The target was YggL, a 50S ribosome-binding protein from Kingella, and the binder was an 89-residue minibinder. All structures and effects on binding described here came from computational prediction, and none was measured.

Target sequence: MMPIYHRSISNHRLKKLNSRQRKKFHLGEFTCLDFSVKGALLPKFHNTKSTTLFMDNLIDFIENHKIHMGGSIHLENGDFELIFDHKRTLTLQDKDLIINWLMKRYDVAQLVSSDLFNAYYGDVSAYEIYPHIHK

Starting binder sequence: DDENSLEFVIRIDASRESLRELRRRLEEIADSVEVEEDEDEAVFRLIVRGERVRIDVKKSKQRAYYLELFVPTEELADAVLDVAEEFAV

Structure prediction before any mutation:
Amino acid sequence: MMPIYHRSISNHRLKKLNSRQRKKFHLGEFTCLDFSVKGALLPKFHNTKSTTLFMDNLIDFIENHKIHMGGSIHLENGDFELIFDHKRTLTLQDKDLIINWLMKRYDVAQLVSSDLFNAYYGDVSAYEIYPHIHK
Amino acid sequence: DDENSLEFVIRIDASRESLRELRRRLEEIADSVEVEEDEDEAVFRLIVRGERVRIDVKKSKQRAYYLELFVPTEELADAVLDVAEEFAV
Repeated sequence: MMPIYHRSISNHRLKKLNSRQRKKFHLGEFTCLDFSVKGALLPKFHNTKSTTLFMDNLIDFIENHKIHMGGSIHLENGDFELIFDHKRTLTLQDKDLIINWLMKRYDVAQLVSSDLFNAYYGDVSAYEIYPHIHK
Repeated sequence: DDENSLEFVIRIDASRESLRELRRRLEEIADSVEVEEDEDEAVFRLIVRGERVRIDVKKSKQRAYYLELFVPTEELADAVLDVAEEFAV
């Protein structure tokens, strides 16, 4: 859904860049990390009113923490796919905060998540791999 | 139908140019575009290939717009998202 820019750069080349170049190209200490989730809402919430409320509540929550999101919900089966990012970078603390919030939701039945992945130079498939089963 | 509807959320730049250009691009693919605007929100009501599509535009706390797209089919979602995703931030 959300595109992720892909480019790899060697560690050798990274060491030759100065701090300003690393910041401009999102490299080294200026690396930007994202993560994604998949899940499903309980059957009783497979309708526009309920899915809109879920999305609005989630957006309100993450905006208080300066986290951004995009994604989709299929209303027929309640499946959702979301990707989270931050203006600078997400941390493991940010990921834990979002996962904990989703885990406590009354309307969420299933939840899996990816590892943190590089938003600009990571492998496109990284956001499609969900090694962590939470519900 | 509402039972087969898809909902998408996309974050776009809050500039007037981005929203104006989004409107222009949607007019290129839609049979009709009607926009209802308030101070902080807008609702786009499109007819695309004879089907109704709604886009709610909501201002975020982080100087962006969140677009909530409600589309009846995956084929229409692809068409509308091909346009909207050009503005994603």

The site on the target combined a strand running from H68 to H74 with a helical face bearing T48, T51, M55, I59 and the acidic D56, D60 and E63. Target R13, K16 and L17 formed a further patch. In the starting model, the binder's first strand paired with the target strand, with backbone hydrogen bonds from binder S5, E7 and V9 to target L75, I73 and G71, respectively. The binder's fourth and fifth strands faced the helical surface. Each variant carried one mutation and was compared with the working design, meaning the best design found up to that point.

## Variant 1: E7I

The E7I mutation, in the binder's first strand, was predicted to be advantageous. The glutamate had formed a hydrogen bond with target T51. Isoleucine instead packed against target T51 and L75 and kept the backbone hydrogen bond to I73, suggesting that this partly nonpolar surface suited a hydrocarbon side chain better than a charge. Binder E85 also gained a salt bridge to target R13. This variant became the working design.

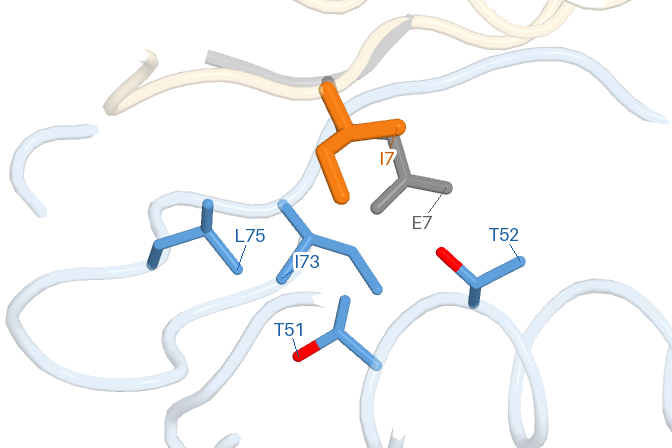
E7I beside target T51, T52, I73 and L75, with the old binder overlaid on the new pose and the old side chain in gray, the new in orange and target residues in blue. These views use one predicted model apiece and draw its polar contacts as dashes; the discussion ignores those that don't recur across predictions.

## Variant 2: Y66F

Predicted binding was greatly reduced by Y66F in the fifth strand. In the working design, the tyrosine lay against target I59 and E63 and hydrogen-bonded to E63. Phenylalanine preserved the packing but lacked the hydroxyl needed for that bond, and binder R11 and S60 also lost contacts with target E63. The hydroxyl may therefore have organized several interactions around one carboxylate. Tyrosine was retained.

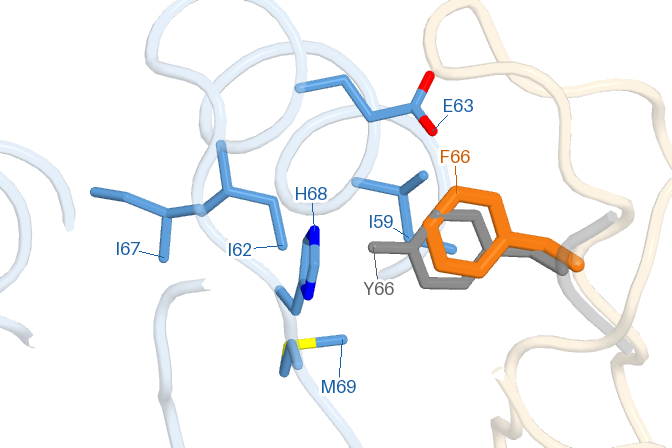
Y66F with target I59, I62, E63, I67, H68 and M69.

## Variant 3: E86D

E86D, in the second helix, was predicted to be tolerated. The glutamate had only grazed target R20, and the shorter aspartate made no consistent contact with the target. So marginal an interaction probably contributed little, and the working design stayed as it was.

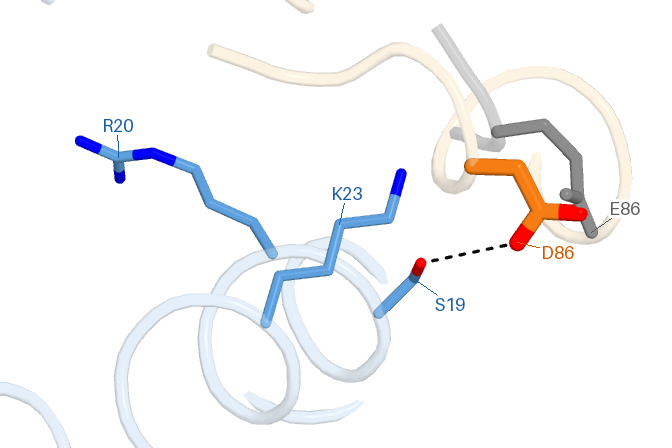
E86D near target S19, R20 and K23.

## Variant 4: S60Y

With S60Y in the fourth strand, predicted binding was essentially unchanged. Serine had packed against and hydrogen-bonded to target E63, whereas tyrosine rested on target D60. Binder Q62 also lost its packing against target E63. The position evidently had room for a large ring, whose new contact may have offset the losses. The mutation was not adopted.

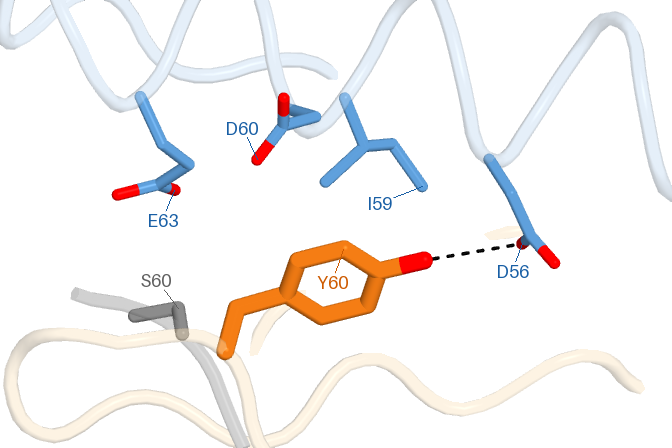
S60Y with target D56, I59, D60 and E63.

## Variant 5: E85M

The second-helix mutation E85M was predicted to be neutral and was set aside. Glutamate had made a salt bridge with target R13, packing with L17 and a backbone hydrogen bond to R20, while methionine made no lasting target contact. Elsewhere, binder Q62 gained hydrogen bonds to target H68 and the I67 backbone, and binder R11 and S60 lost contacts with target E63. Either these changes balanced out or the helix contacts carried little weight.

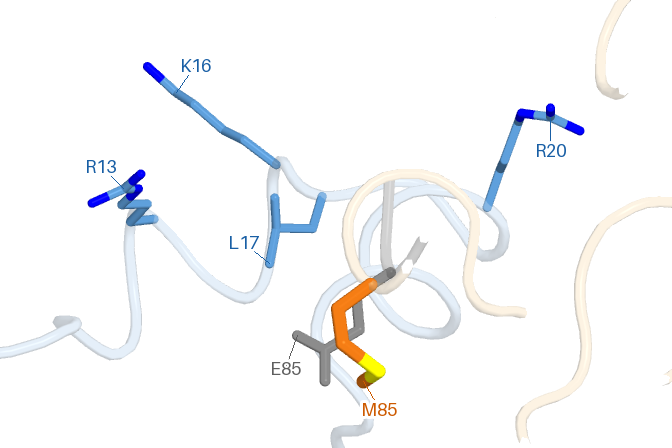
E85M near target R13, K16, L17 and R20.

## Variant 6: E85N

At the same position, E85N left predicted binding about the same. Asparagine gave up the glutamate's contacts with target R13, L17 and R20, and instead packed against target K16 and hydrogen-bonded to its backbone. Since both a nonpolar and a neutral polar residue could stand in, the negative charge appeared dispensable. The working design kept glutamate.

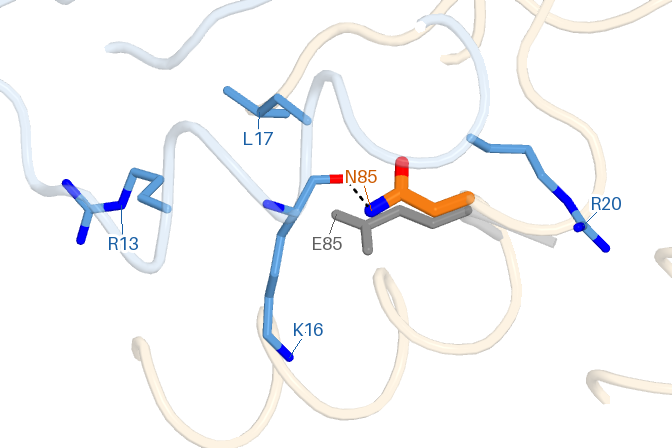
E85N near target R13, K16, L17 and R20.

## Variant 7: I7L

Predicted binding was improved by I7L in the first strand. Isoleucine had packed against target T51 and L75, whereas leucine packed against target I73, with the backbone hydrogen bond to that residue intact. The two side chains are isomers of similar hydrophobicity, so the gain probably reflected shape: leucine branches one carbon farther from the backbone and may have fitted this surface more comfortably. L7 was carried forward in the working design.

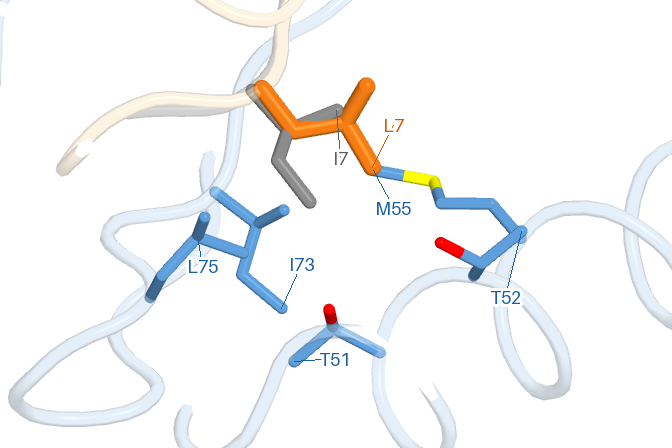
I7L with target T51, T52, M55, I73 and L75.

## Variant 8: L67R

L67R, in the fifth strand, was predicted to be severely damaging and was rejected. Leucine had made no persistent contact with the target, yet with arginine the complex could not be modelled reliably. Side chains alternate between the faces of a strand, and binder Y66 and E68 both faced the target, so L67 probably pointed into the binder's core. Burying a charge there may have disturbed the fold that supported the interface.

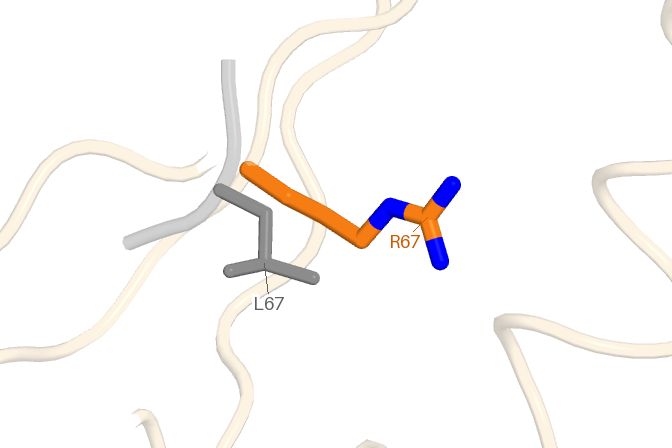
L67R, with no target residue near enough to be drawn.

## Variant 9: L6K

The first-strand mutation L6K had no appreciable effect on predicted binding. Lysine packed against target H74 as leucine had, presumably through the hydrocarbon portion of its side chain. The outcome held even though binder I10 lost contact with target L17, and binder D78 and D82 lost salt bridges to target R13. Leucine remained in the working design.

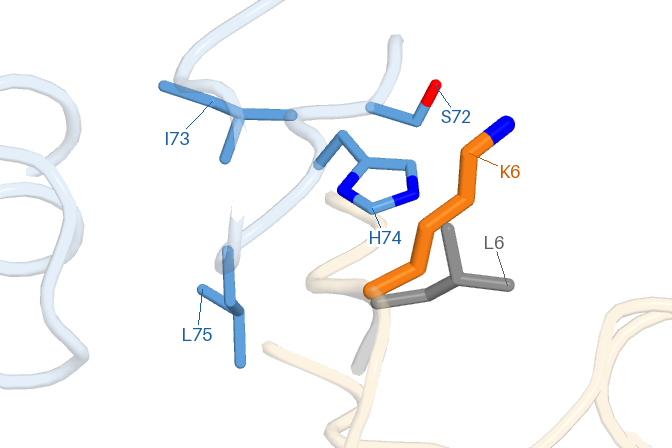
L6K with target S72, I73, H74 and L75.

## Variant 10: Y66K

Y66K sharply reduced predicted binding. Lysine still packed against target I59 and formed a salt bridge with target D56, but the tyrosine's packing and hydrogen bond with target E63 disappeared, as did the packing of binder S60 on that residue. A charge complementary to the acidic helix was thus insufficient. The missing bond to E63, shared with Y66F, was a plausible cause, and the variant was discarded.

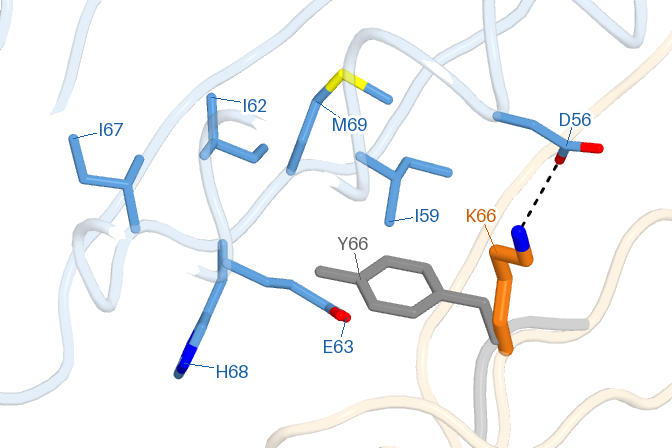
Y66K with target D56, I59, I62, E63, I67, H68 and M69.

## Variant 11: V9Q

V9Q, within the paired first strand, was predicted to be highly damaging. Valine had packed against target M55 while its backbone bonded to G71. Glutamine kept both interactions and also reached target I59 and M69, but the binder shifted position, losing contacts that included the salt bridge from its R11 to target E63. A longer, polar side chain was probably hard to accommodate among these hydrophobic residues. Valine was kept.

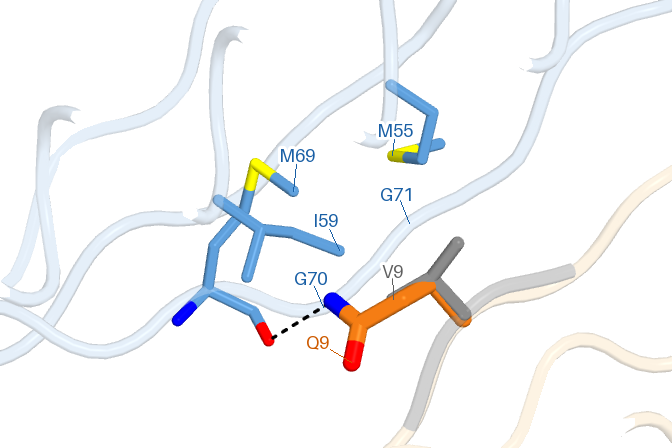
V9Q with target M55, I59, M69, G70 and G71.

## Variant 12: D2I

Predicted binding was unchanged by D2I, in the loop at the binder's N-terminus. Neither aspartate nor isoleucine engaged the target consistently, so the added hydrophobicity had no evident partner. Elsewhere, binder D82 and E85 lost salt bridges to target R13 and binder D78 gained one to target K16, with no net effect. The mutation was not taken up.

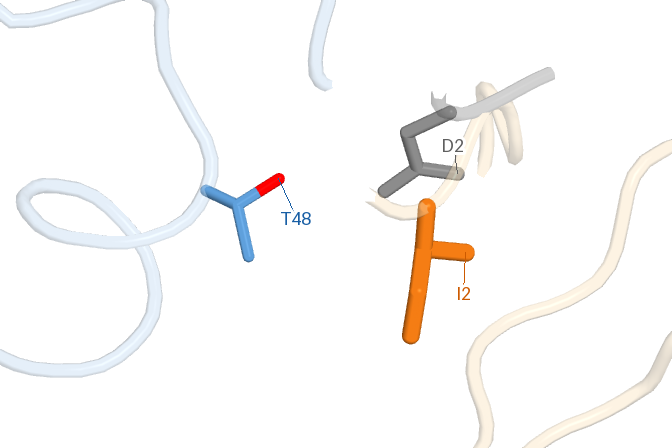
D2I near target T48.

## Variant 13: V9F

V9F caused a large reduction in predicted binding and was not retained. Phenylalanine kept the valine's packing on target M55 and backbone bond to G71, and added contact with target I59. However, binder R11 lost its hydrogen bond to target H68, and binder D82 its salt bridge to target R13. Because both a polar and a nonpolar enlargement fared badly, size was the likeliest constraint at position 9.

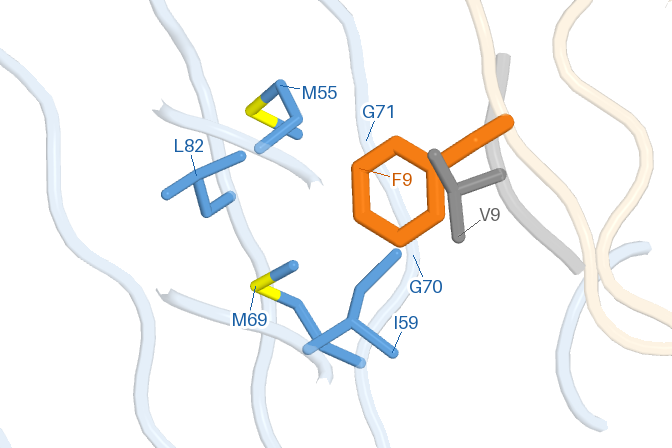
V9F with target M55, I59, M69, G70, G71 and L82.

## Variant 14: Y66F

Y66F, now made in the working design containing L7, was again predicted to be damaging, although less severely than before. The ring still packed against target I59 and E63 without the hydrogen bond to E63, and binder R11 and S60 once more lost contacts with that glutamate. New contacts from binder K61 and Q62 did not make up the difference. The repeated result supported a role for the hydroxyl, and tyrosine stayed.

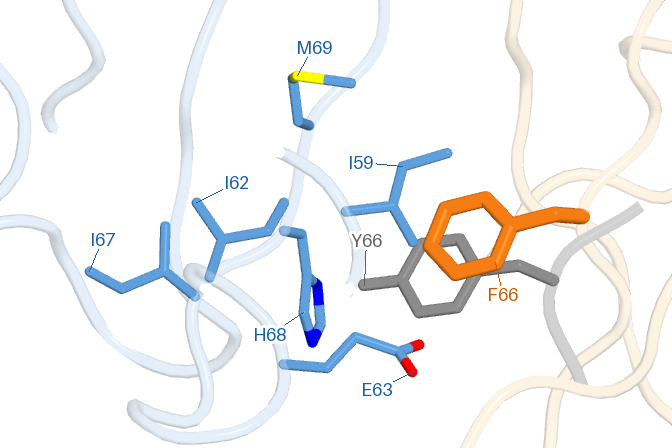
Y66F with target I59, I62, E63, I67, H68 and M69.

## Variant 15: K61N

K61N, in the loop between the fourth and fifth strands, was predicted to be tolerated. Lysine had made only slight contact with target N64, and asparagine formed a hydrogen bond to it. Meanwhile, binder S60 lost its hydrogen bond to target E63, and binder E85 its packing on target L17. One polar contact seemed to have been traded for another, and the working design was left unaltered.

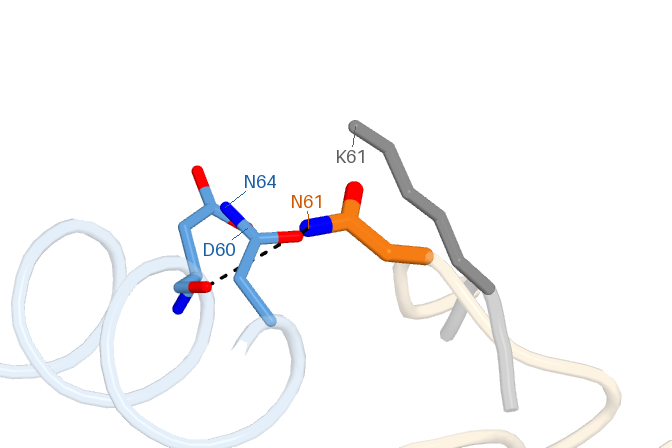
K61N with target D60 and N64.

## Variant 16: D2T

The N-terminal mutation D2T made no clear difference to predicted binding and was not kept. Threonine, like aspartate, formed no stable target contact, although binder K58 gained packing against target D56. Together with D2I, this suggested that position 2 lay outside the effective interface.

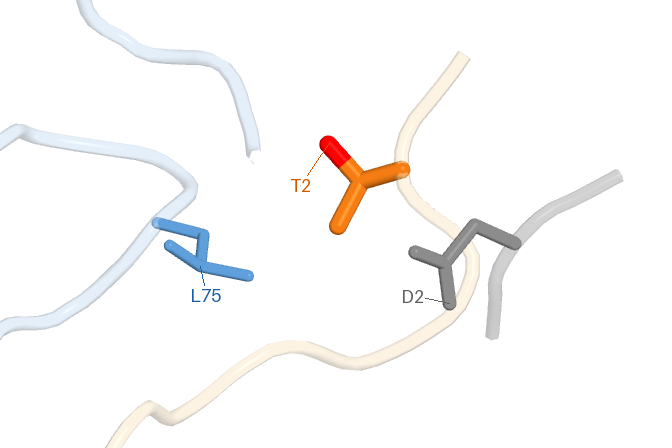
D2T near target L75, with the old binder overlaid on the new pose.

## Variant 17: E68Q

For E68Q in the fifth strand, predicted binding was about the same as for the working design. The glutamate had sat close to the similarly charged target D56, and glutamine replaced this pairing with a hydrogen bond. That change should have been locally favorable, but binder D82 and E85 lost their salt bridges to target R13. The nearby salt bridge from binder K58 to target D56 may also have already softened the repulsion. Glutamate was retained.

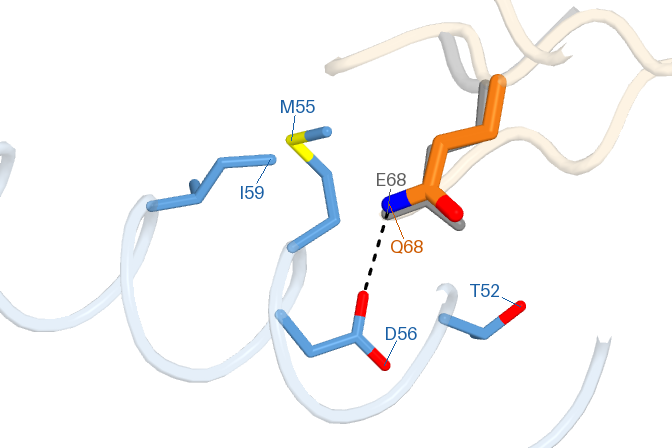
E68Q with target T52, M55, D56 and I59.

## Variant 18: F70Q

F70Q, also in the fifth strand, was predicted to be advantageous and entered the working design. Phenylalanine had packed against target T48, which glutamine only brushed. Binder L7 gained packing on target T51, and binder K61 gained packing and a backbone hydrogen bond with target D60. Conversely, binder R11 lost its hydrogen bond to target H68, and binder S60 its contacts with target E63. These mixed changes did not clearly explain the gain, though removing the bulky ring may have let the binder settle better against the helix.

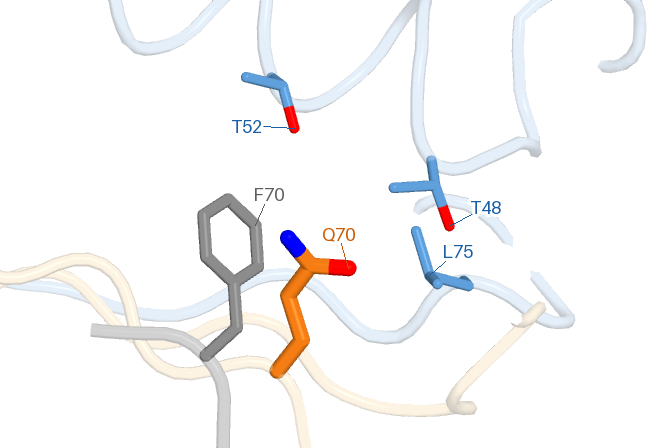
F70Q with target T48, T52 and L75.

## The resulting design and the target's preferences

The best design overall was E7L+F70Q, with position 7 having passed through isoleucine. Its interface was modelled with confidence, and its predicted binding was greatly improved over that of the starting design.

Final binder sequence: DDENSLLFVIRIDASRESLRELRRRLEEIADSVEVEEDEDEAVFRLIVRGERVRIDVKKSKQRAYYLELQVPTEELADAVLDVAEEFAV

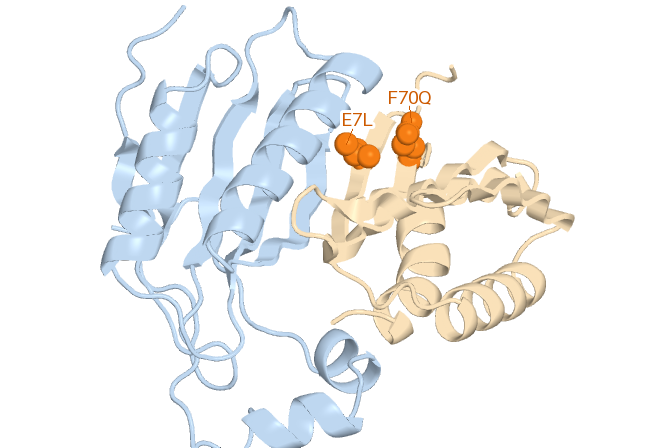
The whole final complex, with the target in pale blue, the binder in pale orange and side chains that differ from the starting design as orange spheres.

The predictions favored an interface built on backbone pairing of binder positions 5, 7 and 9 with target L75, I73 and G71. Along this strand, position 7 did best with a nonpolar side chain, leucine ahead of isoleucine, and position 9 with the compact valine against target M55. On the target's helical face, they favored tyrosine at binder position 66, packing on target I59 and hydrogen-bonding to E63, and glutamine over phenylalanine at position 70. Salt bridges from binder R11 to target E63 and from binder K58 to target D56 accompanied these contacts, although neither binder residue was tested by mutation.

Binder positions 2, 6, 60, 61, 68, 85 and 86 accepted the substitutions tried without predicted benefit, and salt bridges to target R13 appeared expendable. The predictions argued against enlarging V9, removing the hydroxyl or ring of Y66, and placing a charge at the probably buried position 67.